The target is an RNA-directed DNA polymerase from Pseudomonadaceae.

Target sequence: MTTTRIEDVHDLAELSFAVGVKAELIESYLNAPWQAHHYQIIKIAKRGRNRQGEYRQVYKAKNKWLAQLHRSVAMIISNSVEFGEHVQGFLAGRSTVSNAKLHMKKDVIVHADIKDFFNAITEAQVCQSILALGGNLLIAQILARACTIDGYLLQGTRCSPVLSNIVCRRLDSDMLELARTTKSTFSRYADNITFSGITPPAPENIEAVINGNGFQLQAKGCYVQYRGARQFVTGLSVVDHERPRLPKKMKKKLRLIAYYIKKHGDGHFEFPSRSHSIAPTRAQFEGFIAYAHSVEPQFAKKLWSMLN

Starting minibinder sequence: MDEDFEELKEALAHISSALRDGEGDVDQYAIILREAIEDFDDDEVFEFLFEIARGNPEEVKLAGSIFTLYFARKE

In silico complex, binder last:
Amino acid sequence: MTTTRIEDVHDLAELSFAVGVKAELIESYLNAPWQAHHYQIIKIAKRGRNRQGEYRQVYKAKNKWLAQLHRSVAMIISNSVEFGEHVQGFLAGRSTVSNAKLHMKKDVIVHADIKDFFNAITEAQVCQSILALGGNLLIAQILARACTIDGYLLQGTRCSPVLSNIVCRRLDSDMLELARTTKSTFSRYADNITFSGITPPAPENIEAVINGNGFQLQAKGCYVQYRGARQFVTGLSVVDHERPRLPKKMKKKLRLIAYYIKKHGDGHFEFPSRSHSIAPTRAQFEGFIAYAHSVEPQFAKKLWSMLN
Amino acid sequence: MDEDFEELKEALAHISSALRDGEGDVDQYAIILREAIEDFDDDEVFEFLFEIARGNPEEVKLAGSIFTLYFARKE
Repeated sequence: MTTTRIEDVHDLAELSFAVGVKAELIESYLNAPWQAHHYQIIKIAKRGRNRQGEYRQVYKAKNKWLAQLHRSVAMIISNSVEFGEHVQGFLAGRSTVSNAKLHMKKDVIVHADIKDFFNAITEAQVCQSILALGGNLLIAQILARACTIDGYLLQGTRCSPVLSNIVCRRLDSDMLELARTTKSTFSRYADNITFSGITPPAPENIEAVINGNGFQLQAKGCYVQYRGARQFVTGLSVVDHERPRLPKKMKKKLRLIAYYIKKHGDGHFEFPSRSHSIAPTRAQFEGFIAYAHSVEPQFAKKLWSMLN
Repeated sequence: MDEDFEELKEALAHISSALRDGEGDVDQYAIILREAIEDFDDDEVFEFLFEIARGNPEEVKLAGSIFTLYFARKE
């Protein structure tokens, strides 16, 4: 069941068996006049300049069977495709660290972000992507419908990350060609596109590929980072030759918090810009040490030593 | 307490529930939540992140990812 590939599923009955959800429930959902009824919708305000009144809508399935359907679809799709090293987001064994490692020791790094990534992915693109993996038309239509709302990819469900990756396979193919002709390294972490090398592609060529694949570049445009200045990929400094590093300001703040917990105990640290105190528990901070260890083990060991 | 921050805390409770149920993806939520804190100052970011990081490994990873992305922009 967990080894099922999309090409092995030919109709609703086979899908029902593969995902462990009754066909009647799937059919009822696909035919519902109000798909939104099946979700708790969580609105999260966008912030920043020119974002007034804008929200992201995040969907949480109300029913356990619907959540199971989305998880099972994610597994079936994941079994049906192998992604190249350029895909660094939404994959087991890939992370912000593995993405950053691809772009170390580079003269020039160019970043591009896709605007409204999940909301830009249509039901039709999902359908076509499943067809391209070897799914038949009926199944591709069923799954595209089951994983979208109002014609667009759901935000917040288990299936949407991998579906975004298969939709982006054509985008990635075009970007790889751009990388090949400029002898640069390309990677994509969800909506974040990175090129690096001596002469990576010009921003206008990157934007043309984005637009040609039905996406839009963020209004701020591409961002270019040269050797000799600060260089970051997926939030990590890639200036060091041995490994990606956590941001300097982040490390400074974590060291300060460790010092205050050691000296004064839990709940003692106050941030200067607020009138009321927010201080982490030791257990919360130890969680951050664990996170730091996943990125930069030597720094995490130093933080731990400061606490003890 | 800021009304916008309290609204965001309610959203975090739902996201935490989804992650504990095996629904959703940490990196997907990190992308969404990054935009929700764009105008936060450092103290607001800390408050937000420690509210997320309650001890569940997925919540800690989410908080760490957001914190890392936030501070990369400040450098």

All structures and outcomes here are computed predictions, untested by experiment.

## Variant 1: S17E

S17E is predicted to be an affinity-neutral change. In binder helix 1, serine hydrogen-bonds to target K60, whereas glutamate only rests against that lysine, with no salt bridge despite their opposite charges. The starting design remains the template, the best design so far and the basis for the next variant.

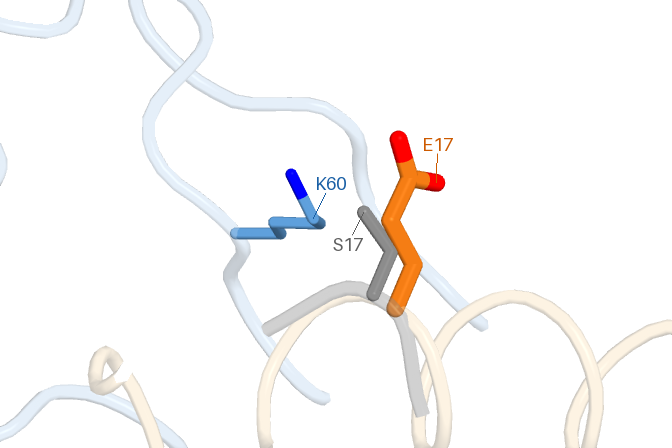
S17E beside target K60, with the old side chain gray, the new one orange and target residues blue. In every panel, a dashed line is a polar contact in that particular model; the text counts only contacts that most of the models share.

## Variant 2: D39I/A72V

If the binder undergoes D39I/A72V, the complex is expected to form less readily. Loop residue 39 still lies against target R47, and residue 72 in helix 4 still meets target F232 and G235. Removing a negative charge beside arginine could be costly, as could crowding the alanine's site, but the two effects cannot be separated. Both mutations are dropped.

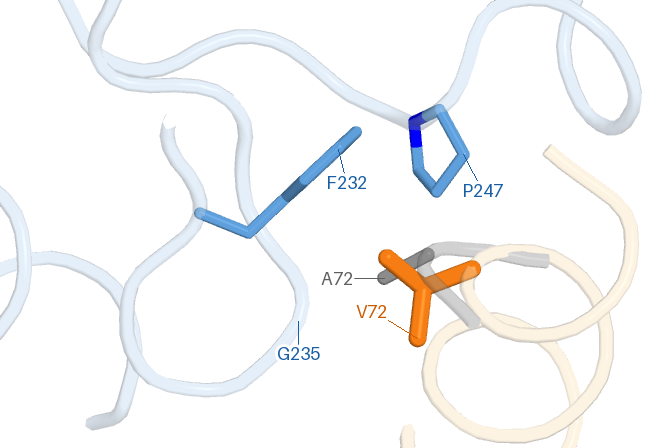
A72V with target F232, G235 and P247.

## Variant 3: H14S/T68S

For H14S/T68S, the modelled interface binds about as well as the template's. Serine 14 in helix 1 preserves histidine's hydrogen bond to target Q40 and its contact with I42. In helix 4, T68 sits against target G235 and P247 and hydrogen-bonds to Y291, while serine only grazes them. That looser fit appears tolerated, but neither mutation is kept.

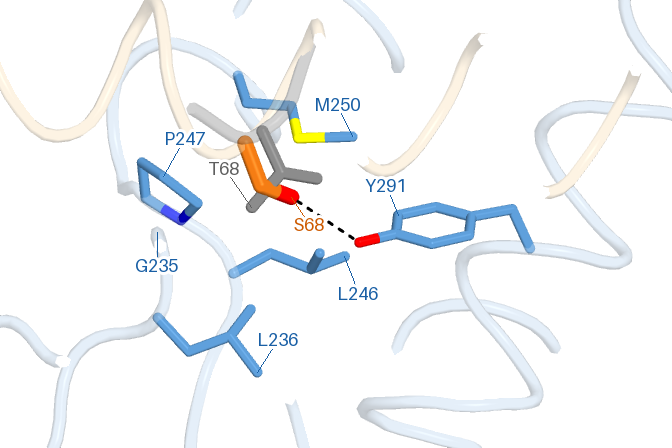
T68S among target G235, P247 and Y291.

## Variant 4: F50V/G64L

With F50V/G64L, the binder is predicted to rank alongside the template, which stays unchanged. In helix 3, valine gives up phenylalanine's contacts with target I257, Q284 and F288, keeping P280 and adding I278. In helix 4, leucine replaces glycine's backbone hydrogen bond to target Y291 with packing against F288 and Y291. One change may offset the other, or both may matter little.

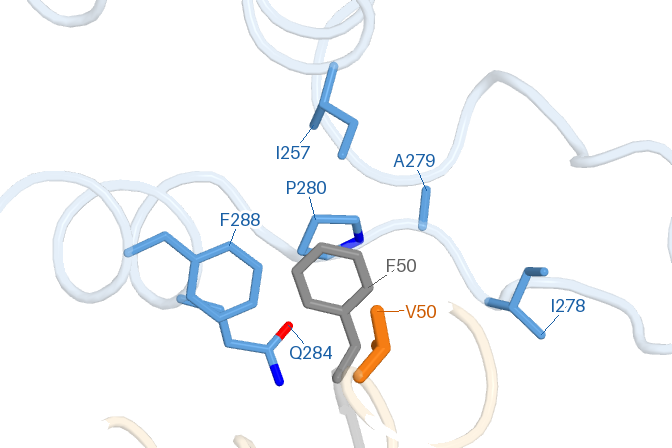
F50V with target I257, I278, P280, Q284 and F288.

## Variant 5: T68D

The T68D mutation compromises predicted affinity and is discarded. Aspartate hydrogen-bonds to target T96 and Y291, and its backbone bonds to G235, but threonine's packing against G235 and P247 disappears. Partly burying a carboxylate probably costs more in lost hydration than the new bonds repay.

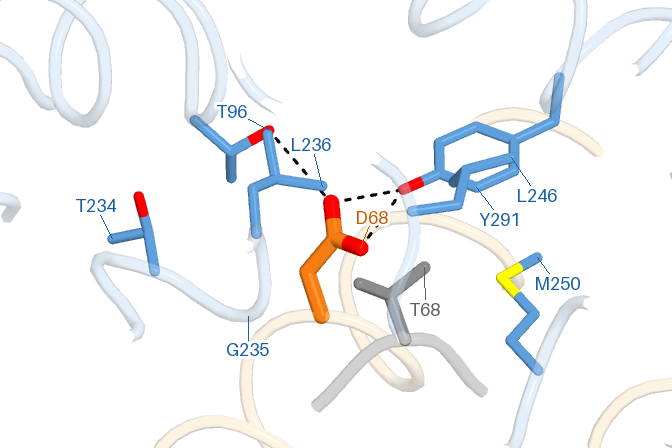
T68D with target T96, G235 and Y291.

## Variant 6: I15V/E47F

Next is I15V/E47F, which is computed to bind about as tightly as the template. I15 in helix 1 only brushes target I44, and valine has no lasting contact. Residue 47 in helix 3 leans on target I278 as either glutamate or phenylalanine, so the ring finds no additional partner. Neither mutation is carried forward.

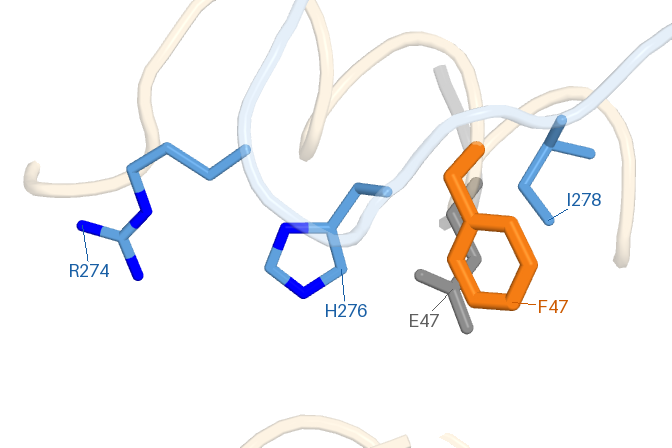
E47F near target R274, H276 and I278.

## Variant 7: E47A/V60I

E47A/V60I is modelled as affinity-neutral, and the template stands. Alanine still touches target I278, suggesting that this contact asks little of the side chain at binder position 47. In helix 4, the larger isoleucine meets target G287 just as valine does.

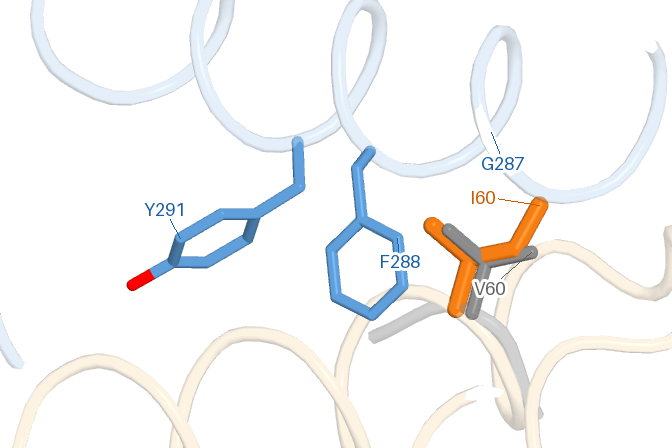
V60I with target G287, F288 and Y291.

## Variant 8: F50W/S65N

If the binder takes on F50W/S65N, the complex is predicted to form more readily. Tryptophan retains the contacts with target P280, Q284 and F288, and exchanges I257 for F285. In helix 4, S65 scarcely reaches target Y291, whereas the longer asparagine hydrogen-bonds to it, an amide being a suitable partner for tyrosine. Either mutation could account for the gain. This variant becomes the template.

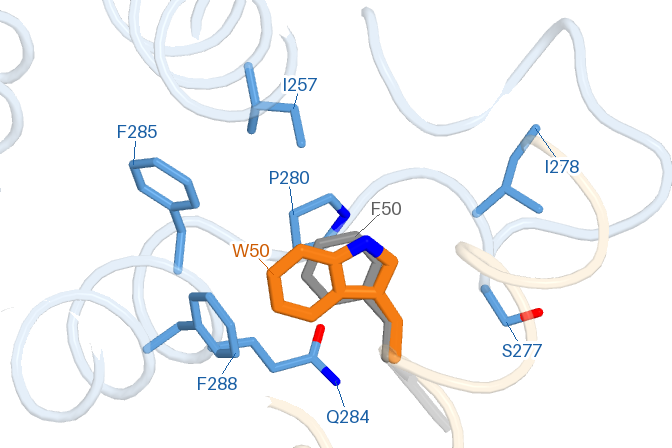
F50W among target I257, P280, Q284, F285 and F288.

## Variant 9: W50A

For W50A, the interface is predicted to bind better. Alanine touches only target Q284, giving up the backbone hydrogen bond there and the packing against P280, F285 and F288. Elsewhere, binder D42 gains a salt bridge to target K253, and binder D27 a hydrogen bond to the backbone of target F90.

The local losses do not explain the improvement, though a small side chain may let the helices settle more favorably. The template now carries A50 and N65.

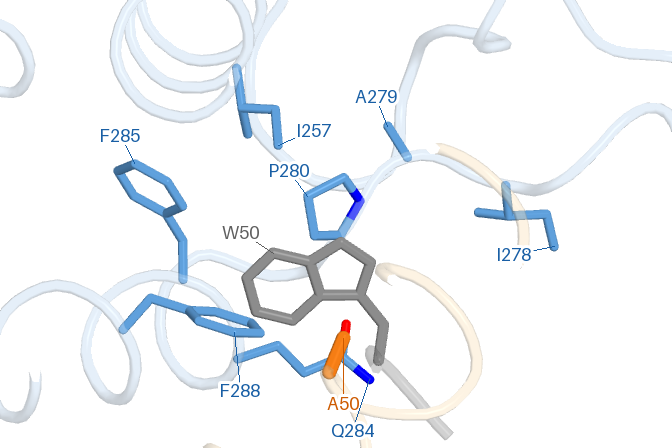
W50A with target P280, Q284, F285 and F288.

## Variant 10: H14F/D25L

With H14F/D25L, the binder is expected to rank below the template. Phenylalanine spreads across target Q40, I42, V58 and K60 but cannot make histidine's hydrogen bond to Q40. In the loop before helix 2, D25 lies against target F90 and P161, while leucine meets R158 instead. The lost bond or the altered loop contacts could be responsible, and both mutations are dropped.

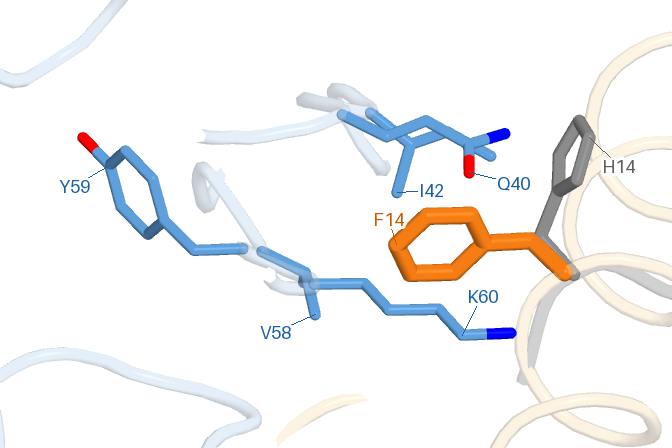
H14F with target Q40, I42, V58 and K60.

## Variant 11: T68S

On its own, T68S leaves predicted affinity about the same. Threonine's packing against target G235, L236 and P247 and its hydrogen bond to Y291 give way to a bond with the G235 backbone. Set beside T68D, this suggests that the site accepts a small neutral hydroxyl more easily than a negative charge. The template keeps T68.

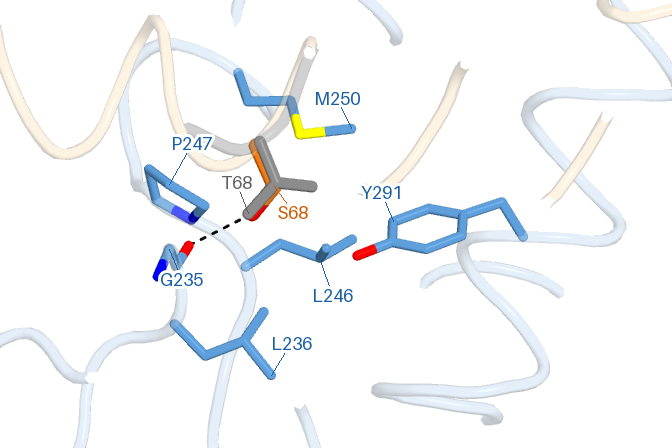
T68S beside target G235, L236, P247 and Y291.

## Variant 12: L49Q

Next comes L49Q, which gives a looser predicted binder than the template. Both side chains reach from helix 3 to target F288, but a polar amide is probably a poorer partner for that ring than leucine's hydrocarbon. A salt bridge between binder D2 and target R49 also disappears and may contribute. Leucine stays.

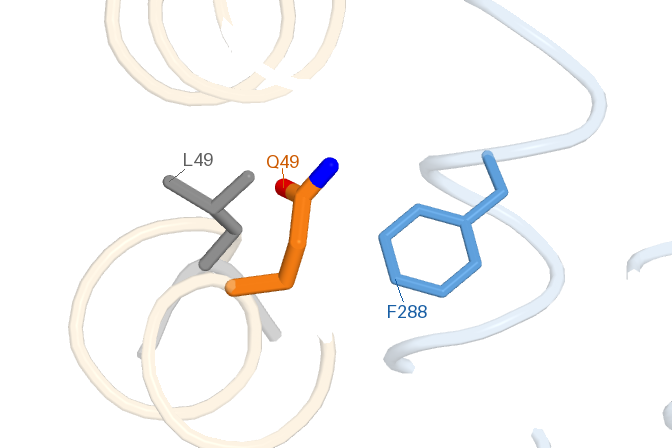
L49Q against target F288.

## Variant 13: Q28E/V60I

Q28E/V60I is computed to be affinity-neutral and is not adopted. In helix 2, glutamate keeps glutamine's contact with target F118 and its hydrogen bond to the G156 backbone. It loses the bond to target T157 and trades P161 for F90 and Q155, possibly an even exchange. Binder residue 60 touches target G287 and Y291 with either side chain.

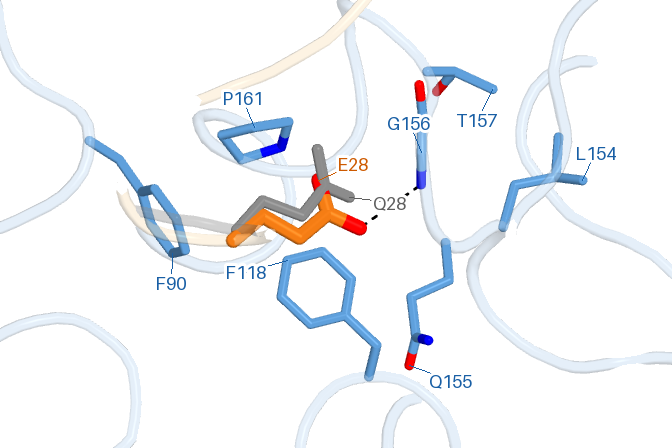
Q28E among target F90, F118, Q155, G156, T157 and P161.

## Variant 14: F46M/T68S

With F46M/T68S, the complex is expected to form about as readily as the template's. Methionine in helix 3 keeps the contacts with target I257, P280 and F288, and swaps F271 for K253 and F285, so a flexible hydrophobic chain seems able to replace the ring. Serine 68 again bonds to the target G235 backbone and also touches Y291. The template is unchanged.

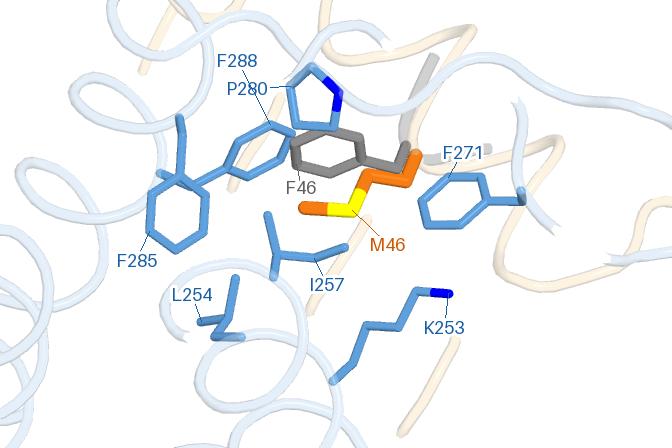
F46M with target K253, I257, F271, P280, F285 and F288.

## The resulting design

The best design is variant 9, which differs from the start by F50A/S65N. It ranks far above the start as a predicted binder, and its interface is modelled with confidence.

Final sequence: MDEDFEELKEALAHISSALRDGEGDVDQYAIILREAIEDFDDDEVFEFLAEIARGNPEEVKLAGNIFTLYFARKE

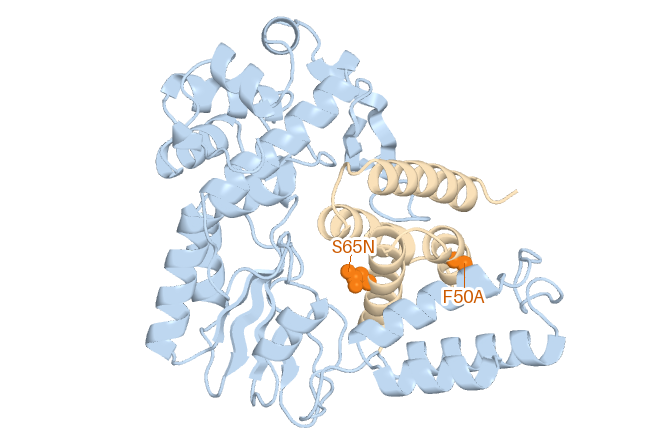
The whole final complex, with the target pale blue, the binder pale orange and the F50A/S65N side chains as orange spheres.

## What the target favors

On binder helices 3 and 4, the predictions favor hydrophobic side chains around target F288: leucine at 49, phenylalanine or perhaps methionine at 46, and the unvaried F67. Position 50 does better with alanine than tryptophan. Near target Y291, neutral hydrogen-bonding groups fit, namely threonine or serine at 68 and asparagine at 65, although N65 is never tested alone.

Toward the binder's N-terminus, the models support a residue at 14 that can hydrogen-bond to target Q40, aspartate at 25 beside target F90, and glutamine or glutamate at 28 to bond with the target G156 backbone. Acidic binder residues, including D39, D42 and E44, pair with target R47, K253 and R274 respectively.

The substitutions tried at binder positions 15, 17, 47 and 60 bring no evident benefit. The predictions argue against aspartate at 68, glutamine at 49, and the pairs D39I/A72V and H14F/D25L.